Target, an endonuclease from a Planctomycetota bacterium (possibly one domain of it): MGNSCVKEVGAGIGQRVVVVLPLPPRELSPNARPHWAAKARAVRQYRETAYLSSLAVRPARPLHAARVTSRFFFRTQRRRDRDNLLASLKPAFDGIADARVVANDAGMIHMPVEQYVDRTDPRVEIAVETLP

Starting binder, a nanobody: QVQLVESGGGLVRPGGSLRLSCAASGSFLSSSWPGWYRQAPGKQRELVARITPGGSTIYADSVKGRFTISRDNAKNAVYLQMNSLKPEDTAVYYCNAVNSDDSSGMYWGQGTQVTVSS

Predicted structure:
């Protein structure tokens, strides 16, 4: 189980959900130079993938202000620019907002991107949680 | 070009079982994120289950404990075992696959109807 929603009863306890996605298509990289139609298709498809994945784990009420931590799991260790990795996820963040995981598009506060190696299961985990 | 073909849908009584199959042309499923989605009339399409290349599974809460996704890489196929079926499970079920590493696209099947009624 890669996705979960943890709710706790009690004052001051925040909510946290994790949206698990495939790695973004190469067309979404700021360094890629795809044909415009291929990029548009990749944007639409990745946004839809994120939307559908978010519905499965969304909280009962949208989070109002949320810390977002994006964790990449790559098959191999390679030098990758953190700003480019975050930029490639823009359609995913749009999809998460479309699913009403967050109440306000501007309410996402992005933490530094984290990178890991997982040769078996390359993926992105996007943790969305209420601010402390 | 990848084509995904679903089969195994049909009419079943509440409490019954069905097994859906999704076969791919070529050998793409072993390196992809295959999954099952469903859409009931008047509702939005929703995730039912996905399985990662490494074998980890993700289920919608409404189907946990009743549905099992599995993959057979030798047959280039993905399955959805649906047990304890309820009228609320009535929908068109779609197979979907997204490439996991150098994603070149997302592919949908044409869908198979599952109807759960007395």
């Amino acid at each position: 189980m890669g996705n979960s929603c943890v709710k706790e009863v009690g004052a001051g306890i925040g909510q946290r959900v994790v949206v698990v996605l495939p790695l973004p298509p190469r067309e979404l990289s700021p360094n890629a130079r795809p044909h415009w139609a291929a990029k548009a298709r990749a944007v639409r498809q990745y946004r839809e993938t994120a939307y559908l994945s978010s519905l499965a784990v969304r909280p009962a009420r949208p989070l109002h202000a949320a810390r977002v931590t994006s964790r990449f799991f790559f098959r191999t260790q390679r030098r990758r620019d953190r700003d480019n990795l975050l930029a490639s996820l823009k359609p995913a963040f749009d999809g998460i907002a479309d699913a009403r995981v967050v109440a306000n598009d501007a309410g996402m506060i992005h933490m530094p991107v984290e990178q890991y190696v997982d040769r078996t299961d390359p993926r992105v985990e996007i943790a969305v949680e209420t601010l402390p | 070009q990848v084509q995904l073909v679903e089969s195994g849908g049909g009419l079943v009584r509440p409490g019954g079982s069905l097994r859906l199959s999704c076969a791919a042309s070529g050998s793409f499923l072993s390196s992809s994120w295959p999954g099952w989605y469903r859409q009931a009339p008047g509702k939005q399409r929703e995730l039912v289950a996905r399985i990662t290349p490494g074998g980890s599974t993700i289920y919608a809460d409404s189907v946990k404990g009743r549905f099992t996704i599995s993959r057979d890489n030798a047959k280039n196929a993905v399955y959805l075992q649906m047990n304890s079926l309820k009228p609320e499970d009535t929908a068109v079920y779609y197979c979907n696959a997204v490439n996991s590493d150098d994603s070149s696209g997302m592919y949908w099947g044409q869908g198979t109807q599952v109807t759960v009624s007395s």

The site centers on a target strand and loop running from Val20 to Pro25, flanked by helical residues (Arg26, Gln45 to Ala56), loop residue Arg75 and the stretch from Thr120 to Arg123. Numbering runs sequentially along each chain, without an antibody scheme. All structures and outcomes here are computed, and none comes from an experiment. Each trial alters the binder and is compared with the best design so far.

## Trial 1

In CDR3, Val98 rests on target Pro22, Asp101 forms a salt bridge with target Arg75, and Asp102 and Met106 hydrogen-bond through their backbones to target Arg26 and Gln45, respectively. What does Val98→Ile/Asp101→Trp/Asp102→Trp/Met106→Thr do?

Result: Predicted binding is far weaker, with no reliable binding arrangement. Trading acids for bulky rings near target arginines may be responsible, but no substitution is isolated.

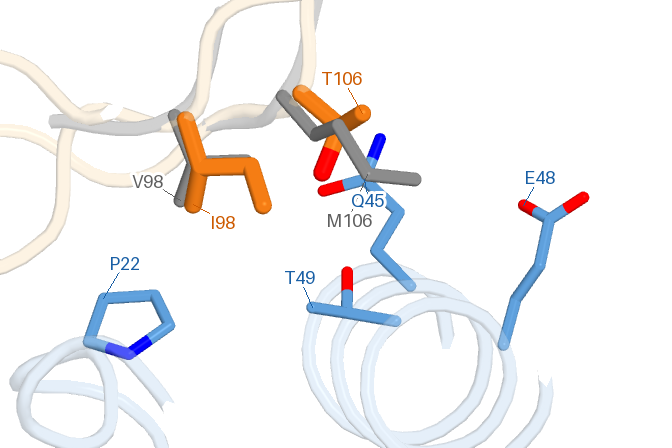
Met106→Thr and Val98→Ile near target Pro22, Gln45, Glu48 and Thr49, with old side chains gray, new ones orange and target residues blue. In every panel, a dashed line is a polar contact in that particular model; the text counts only contacts that most of the models share.

## Trial 2

Ser100 in CDR3 only grazes target Leu23 and Pro122. How does Ser100→Ala fare?

Result: It is predicted to improve binding and is kept. Ala100 makes a backbone-to-backbone hydrogen bond with Leu23, and binder Asp101 settles against target Arg75 and Pro122, although some contacts elsewhere lapse. A methyl group may seat the loop better than a polar side chain does.

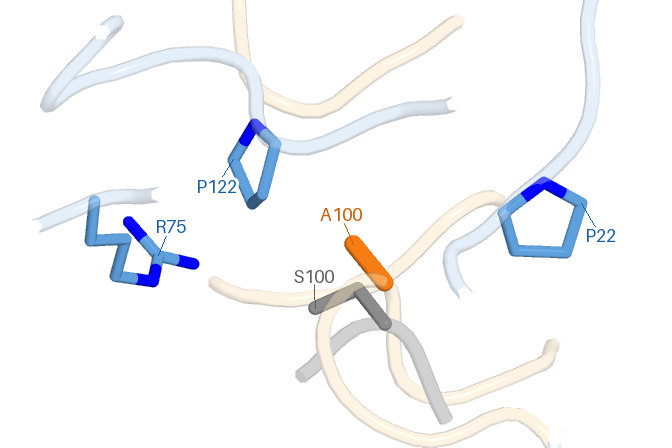
Ser100→Ala with target Pro22, Arg75 and Pro122.

## Trial 3

Trp33 in CDR1 lies against target Val20, Leu21, Pro22 and Arg123. What follows from Trp33→Phe?

Result: Predicted binding is stronger, and Phe33 is carried forward. It gives up Arg123 but holds the nonpolar residues, while binder Pro53 reaches target Asp121 and Pro122 and binder Ile58 meets target Val20. The smaller ring may let CDR2 approach more closely.

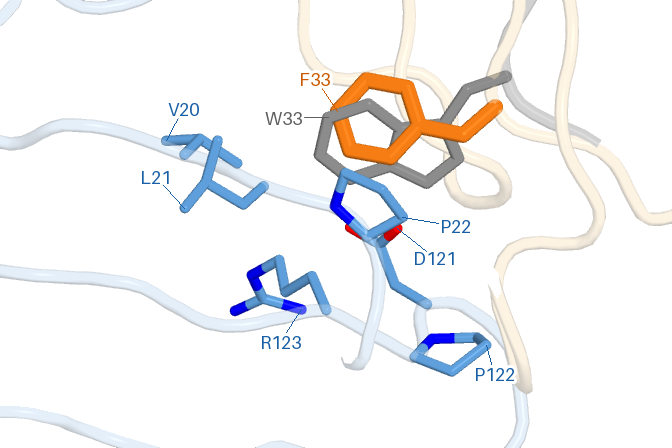
Trp33→Phe with target Val20 to Pro22 and Asp121 to Arg123.

## Trial 4

Binder Phe33 now covers target Val20, Leu21 and Pro22. What is the effect of Phe33→Ile?

Result: The substitution is predicted to impair binding severely, and the binder finds no dependable position. Isoleucine is hydrophobic too, but its short, branched shape probably cannot replace a flat ring.

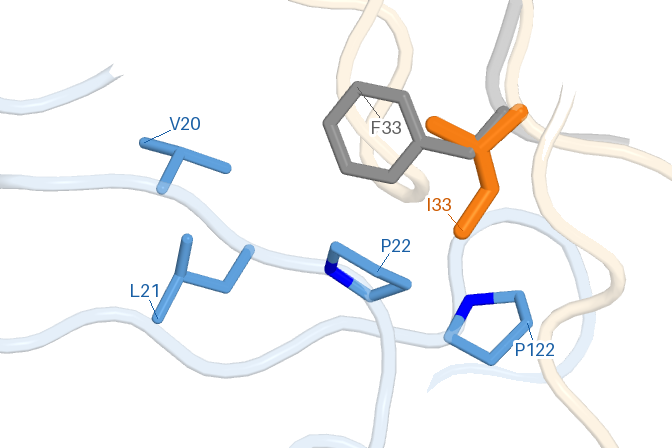
Phe33→Ile laid onto the earlier design's pose, with target Val20, Leu21, Pro22 and Pro122.

## Trial 5

With Phe33 still on target Val20 to Pro22, how does Phe33→Asp compare?

Result: Predicted binding is much weaker, without a trustworthy model of the complex. Aspartate likely both removes the ring's coverage and puts a charge against a nonpolar surface.

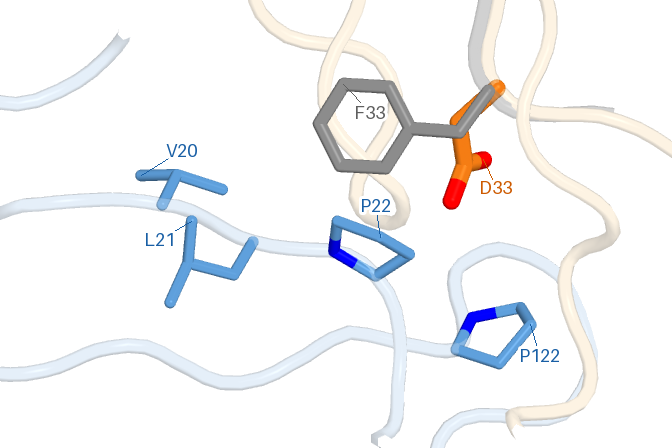
Phe33→Asp laid onto the earlier design's pose, with target Val20, Leu21, Pro22 and Pro122.

## Trial 6

Phe33 covers target Val20 to Pro22, and Pro53 in CDR2 leans on target Asp121 and Pro122. Ala100 bonds to target Leu23, and Asp101 pairs with target Arg75. What does Phe33→Tyr/Pro53→Asn/Ala100→Val/Asp101→Glu do?

Result: The set is predicted to diminish binding greatly, leaving its placement uncertain. Added bulk may crowd the interface, but the blame cannot be assigned to one position.

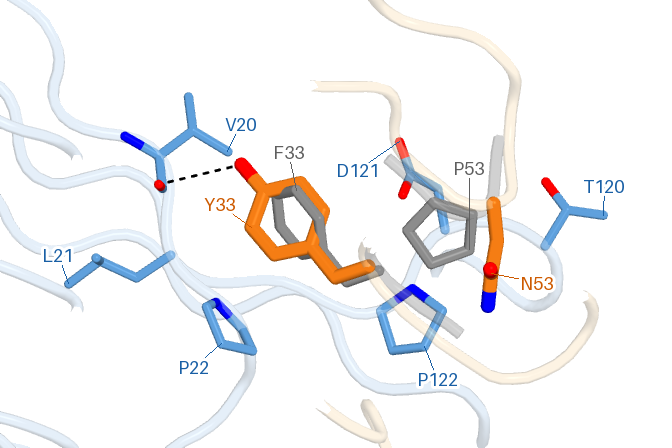
Phe33→Tyr and Pro53→Asn with target Val20 to Pro22 and Thr120 to Pro122.

## Trial 7

What happens when the binder's ring on target Val20, Leu21 and Pro22 is replaced through Phe33→Ser?

Result: Predicted binding is far weaker, and no convincing complex emerges. Small, polar serine presumably leaves the patch uncovered.

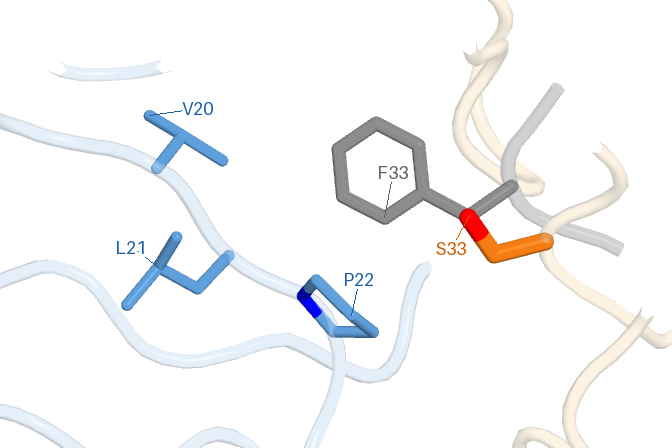
Phe33→Ser with target Val20, Leu21 and Pro22.

## Trial 8

Binder Asp101 touches target Pro122 and forms a salt bridge with target Arg75. How does Asp101→Phe fare?

Result: It is predicted to impair binding sharply. The ring lies against Arg75, but the salt bridge is gone, as are the hydrogen bonds from binder Ala100 to target Leu23 and binder Asp102 to target Arg26. The charge pair probably helps position this whole stretch of CDR3.

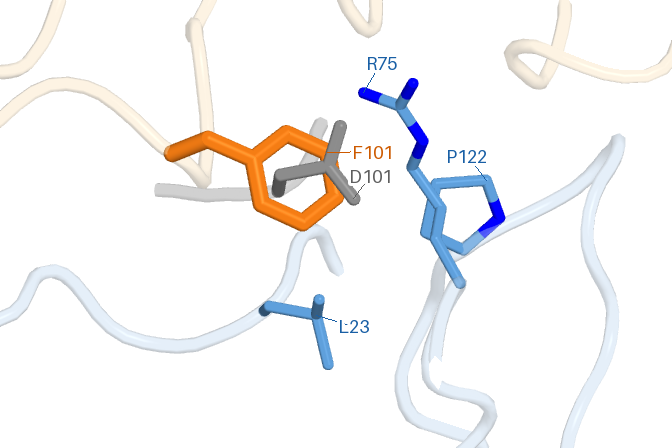
Asp101→Phe with target Leu23, Arg75 and Pro122.

## Trial 9

Binder Asp101 remains against target Arg75 and Pro122. What about Asp101→Leu, which has a similar shape but no charge?

Result: Predicted binding is much weaker. Leu101 only brushes those residues, and the same neighboring hydrogen bonds disappear. This suggests that the position needs the acid's charge more than its shape.

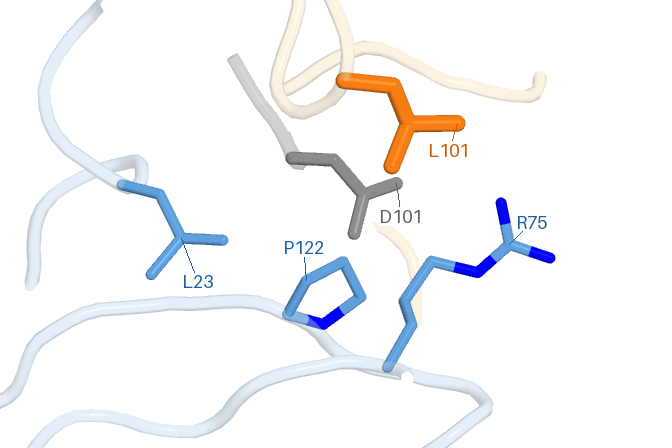
Asp101→Leu with target Leu23, Arg75 and Pro122.

## Trial 10

Binder Ala100 shares a backbone hydrogen bond with target Leu23. What does Ala100→Gly do?

Result: This is predicted to diminish binding. Gly100 loses the bond and merely skims target Pro22, Leu23 and Pro122, while binder Asp102 loses its bond to the backbone of target Arg26. With serine and glycine both behind alanine, a small nonpolar side chain seems to steady the loop best.

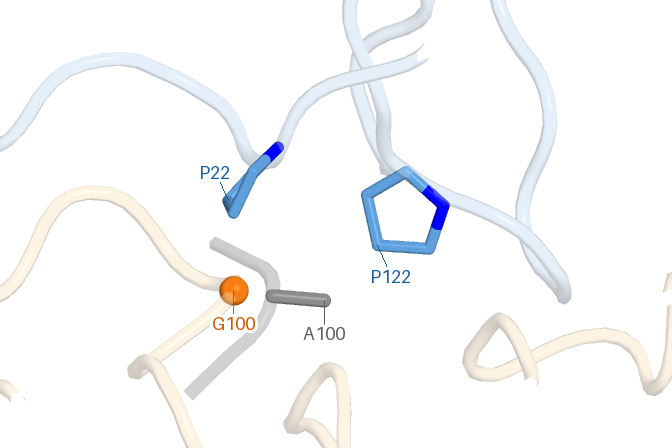
Ala100→Gly with target Pro22 and Pro122.

## Trial 11

In CDR3, Val98 and Ser103 contact target Pro22, which Asn99 grazes. Ser103 also hydrogen-bonds to the backbone of target Leu23, and Met106 rests on target Gln45. What follows from Val98→Ile/Asn99→Asp/Ser103→Ala/Met106→Asn?

Result: Together they are predicted to boost binding, and all are kept. Ile98 spans target Pro22 and Thr49, Asn106 hydrogen-bonds to Thr49, and Asp99 still makes little contact. Ala103 keeps the backbone-to-backbone bond with Leu23 and nestles among target Pro22, Pro24, Pro25 and Tyr46. Better nonpolar fit is a plausible reason, though no single substitution can take the credit.

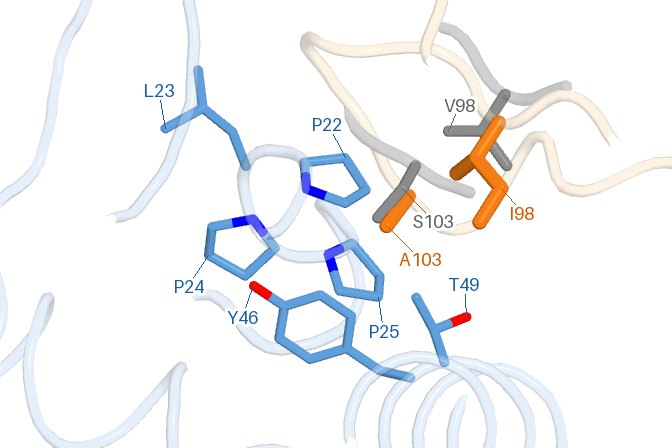
Ser103→Ala and Val98→Ile with target Pro22 to Pro25, Tyr46 and Thr49.

## Trial 12

Ser31 in CDR1 lightly touches target Arg75. What is the effect of Ser31→Asp?

Result: Predicted binding is essentially unchanged, so Ser31 stays. Asp31 forms a salt bridge with Arg75, while binder Ser104 loses contact with target Pro25. Another acid may add little where binder Asp101 already pairs with that arginine.

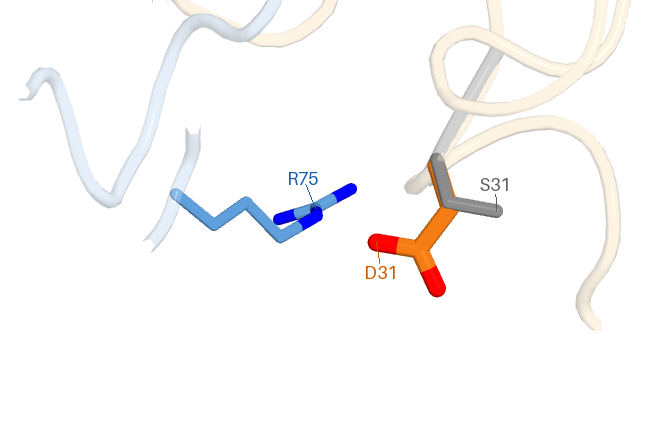
Ser31→Asp with target Arg75.

## Trial 13

Phe33 contacts target Val20 to Pro22 and, once more, Arg123, while Ile58 in CDR2 grazes target Val57. Asp102 forms a salt bridge with target Arg26, and Ala103 sits among the target's prolines. How does Phe33→Tyr/Ile58→Leu/Asp102→Asn/Ala103→Val fare?

Result: Predicted binding is far weaker, with no settled arrangement. Lost charge at 102 or crowding at 33 or 103 could each contribute. Tyr33 also appears in trial 6, but has not been tested alone.

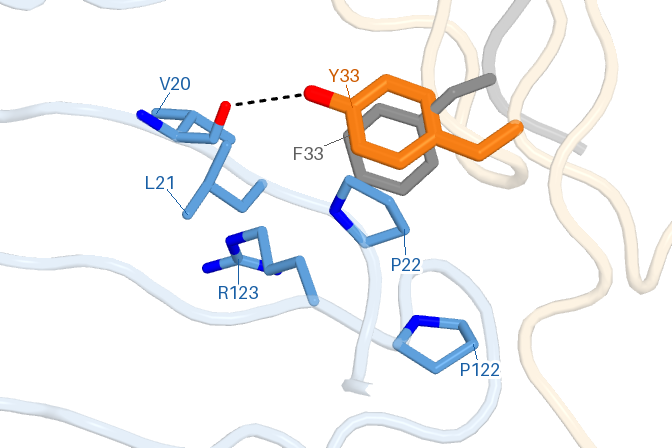
Phe33→Tyr with target Val20 to Pro22, Pro122 and Arg123.

## Trial 14

Binder Asp99 makes only a glancing contact with target Pro22. What does Asp99→Leu do?

Result: It is predicted to impair binding markedly. Leu99 hardly meets Pro22 either, and the small shifts elsewhere do not explain the loss. A short polar residue, whether asparagine or aspartate, may support the shape of CDR3.

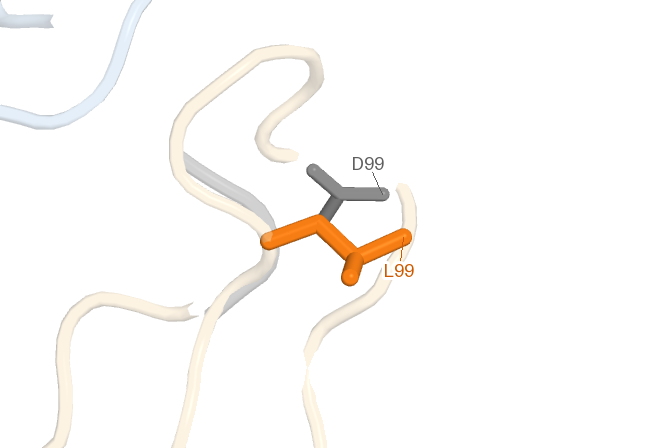
Close-up of Asp99→Leu, with no target residue near enough to draw.

## Trial 15

The backbone of Gly54 in CDR2 hydrogen-bonds to target Thr120 and Asp121. What follows from Gly54→Arg?

Result: Predicted binding is much weaker. Arg54 forms salt bridges with target Asp121 and Glu125, but sits near the like charge of target Arg123 and loses glycine's backbone bonds. Hydrogen bonds from binder Arg50 to target Val20 and binder Thr52 to Asp121 also vanish. The long side chain likely displaces CDR2.

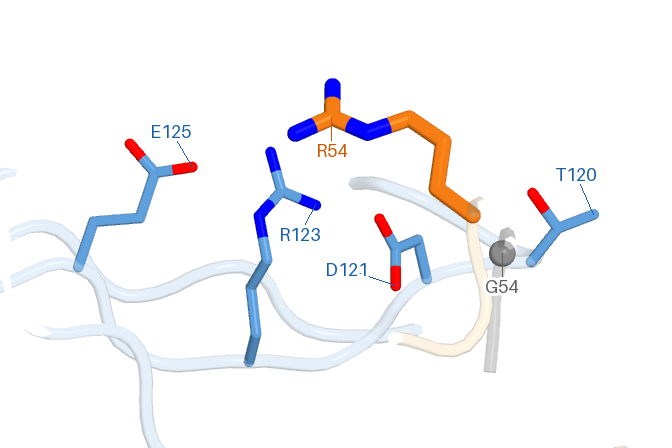
Gly54→Arg with target Thr120, Asp121, Arg123 and Glu125.

## Trial 16

Binder Phe33 touches target Val20, Leu21, Pro22 and Arg123. With CDR3 now altered, how does the reversal Phe33→Trp fare?

Result: The reversal is predicted to diminish binding. Trp33 reaches the same residues, but binder Pro53 comes off target Pro122. As in trial 3, the larger ring seems to fit less well.

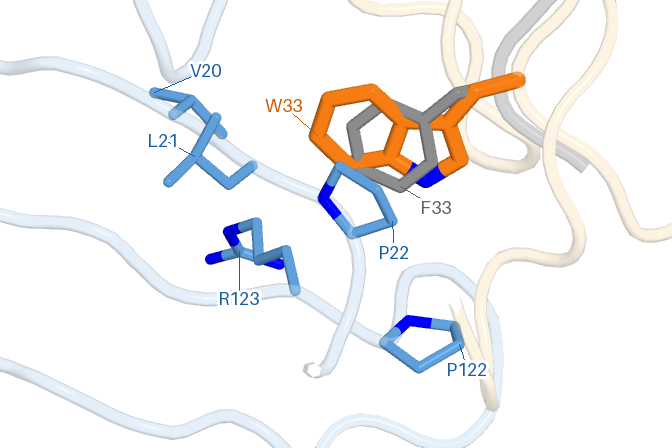
Phe33→Trp with target Val20 to Pro22, Pro122 and Arg123.

## Trial 17

Pro34 in CDR1 has no lasting contact with the target. What is the effect of Pro34→Leu?

Result: The substitution is predicted to improve binding and is kept. Leu34 also stays clear of the target. Binder Asp101 regains target Pro122, but other contacts lapse, including binder Arg50's hydrogen bond to target Ser53. The contacts do not explain the gain, which may come from the binder's own structure beside Phe33.

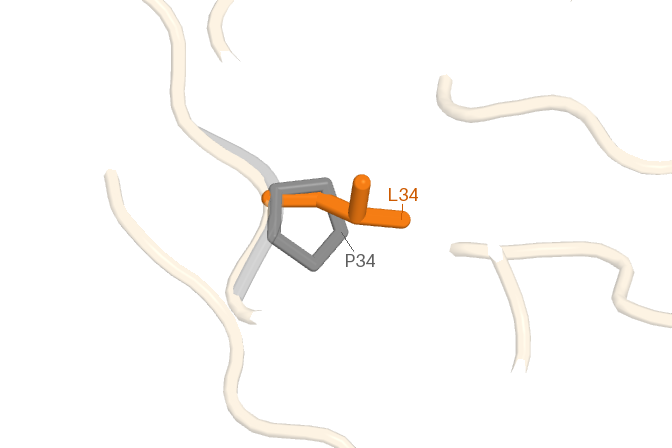
Close-up of Pro34→Leu, with no target residue near enough to draw.

## What the target wants

The best design overall carries Trp33→Phe/Pro34→Leu/Val98→Ile/Asn99→Asp/Ser100→Ala/Ser103→Ala/Met106→Asn. Its predicted binding is far stronger than that of the starting nanobody, and its interface is modelled with confidence.

Final sequence: QVQLVESGGGLVRPGGSLRLSCAASGSFLSSSFLGWYRQAPGKQRELVARITPGGSTIYADSVKGRFTISRDNAKNAVYLQMNSLKPEDTAVYYCNAIDADDASGNYWGQGTQVTVSS

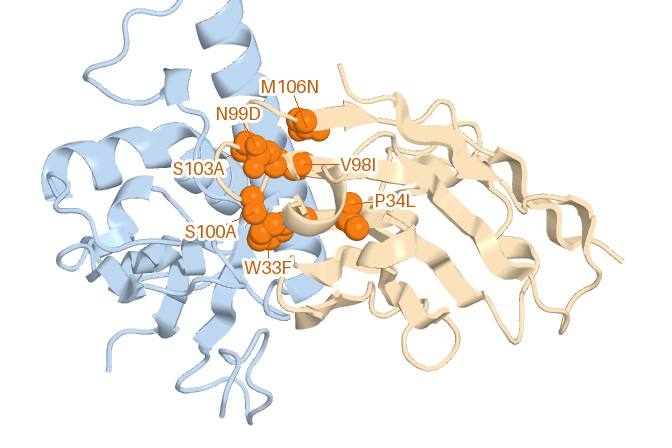
The final complex, with the target pale blue, the binder pale orange and side chains that differ from the start as orange spheres.

The predictions favor a nonpolar center on target Val20 to Pro25. Binder position 33 does best with phenylalanine: tryptophan falls behind, and isoleucine, aspartate and serine fall far behind. Alanine suits position 100, whose backbone bonds to target Leu23. Ala103 bonds there too, and with Ile98 it covers target Pro22, although both were adopted only as part of a group.

Around this center, the predictions favor Asp101 opposite target Arg75 and glycine at 54, where CDR2 meets target Asp121. Binder Asp102 pairs with target Arg26, and binder Arg50, Thr52 and Tyr37 contact target Val20, Asp121 and Leu52, respectively, but none of these is tested alone. Away from direct contact, leucine is preferred to proline at 34, and aspartate to leucine at 99.

The substitutions to avoid, by these predictions, are those that remove the ring at 33, put glycine at 100, make 99 or 101 hydrophobic, or gain salt bridges at the cost of CDR2's hydrogen bonds.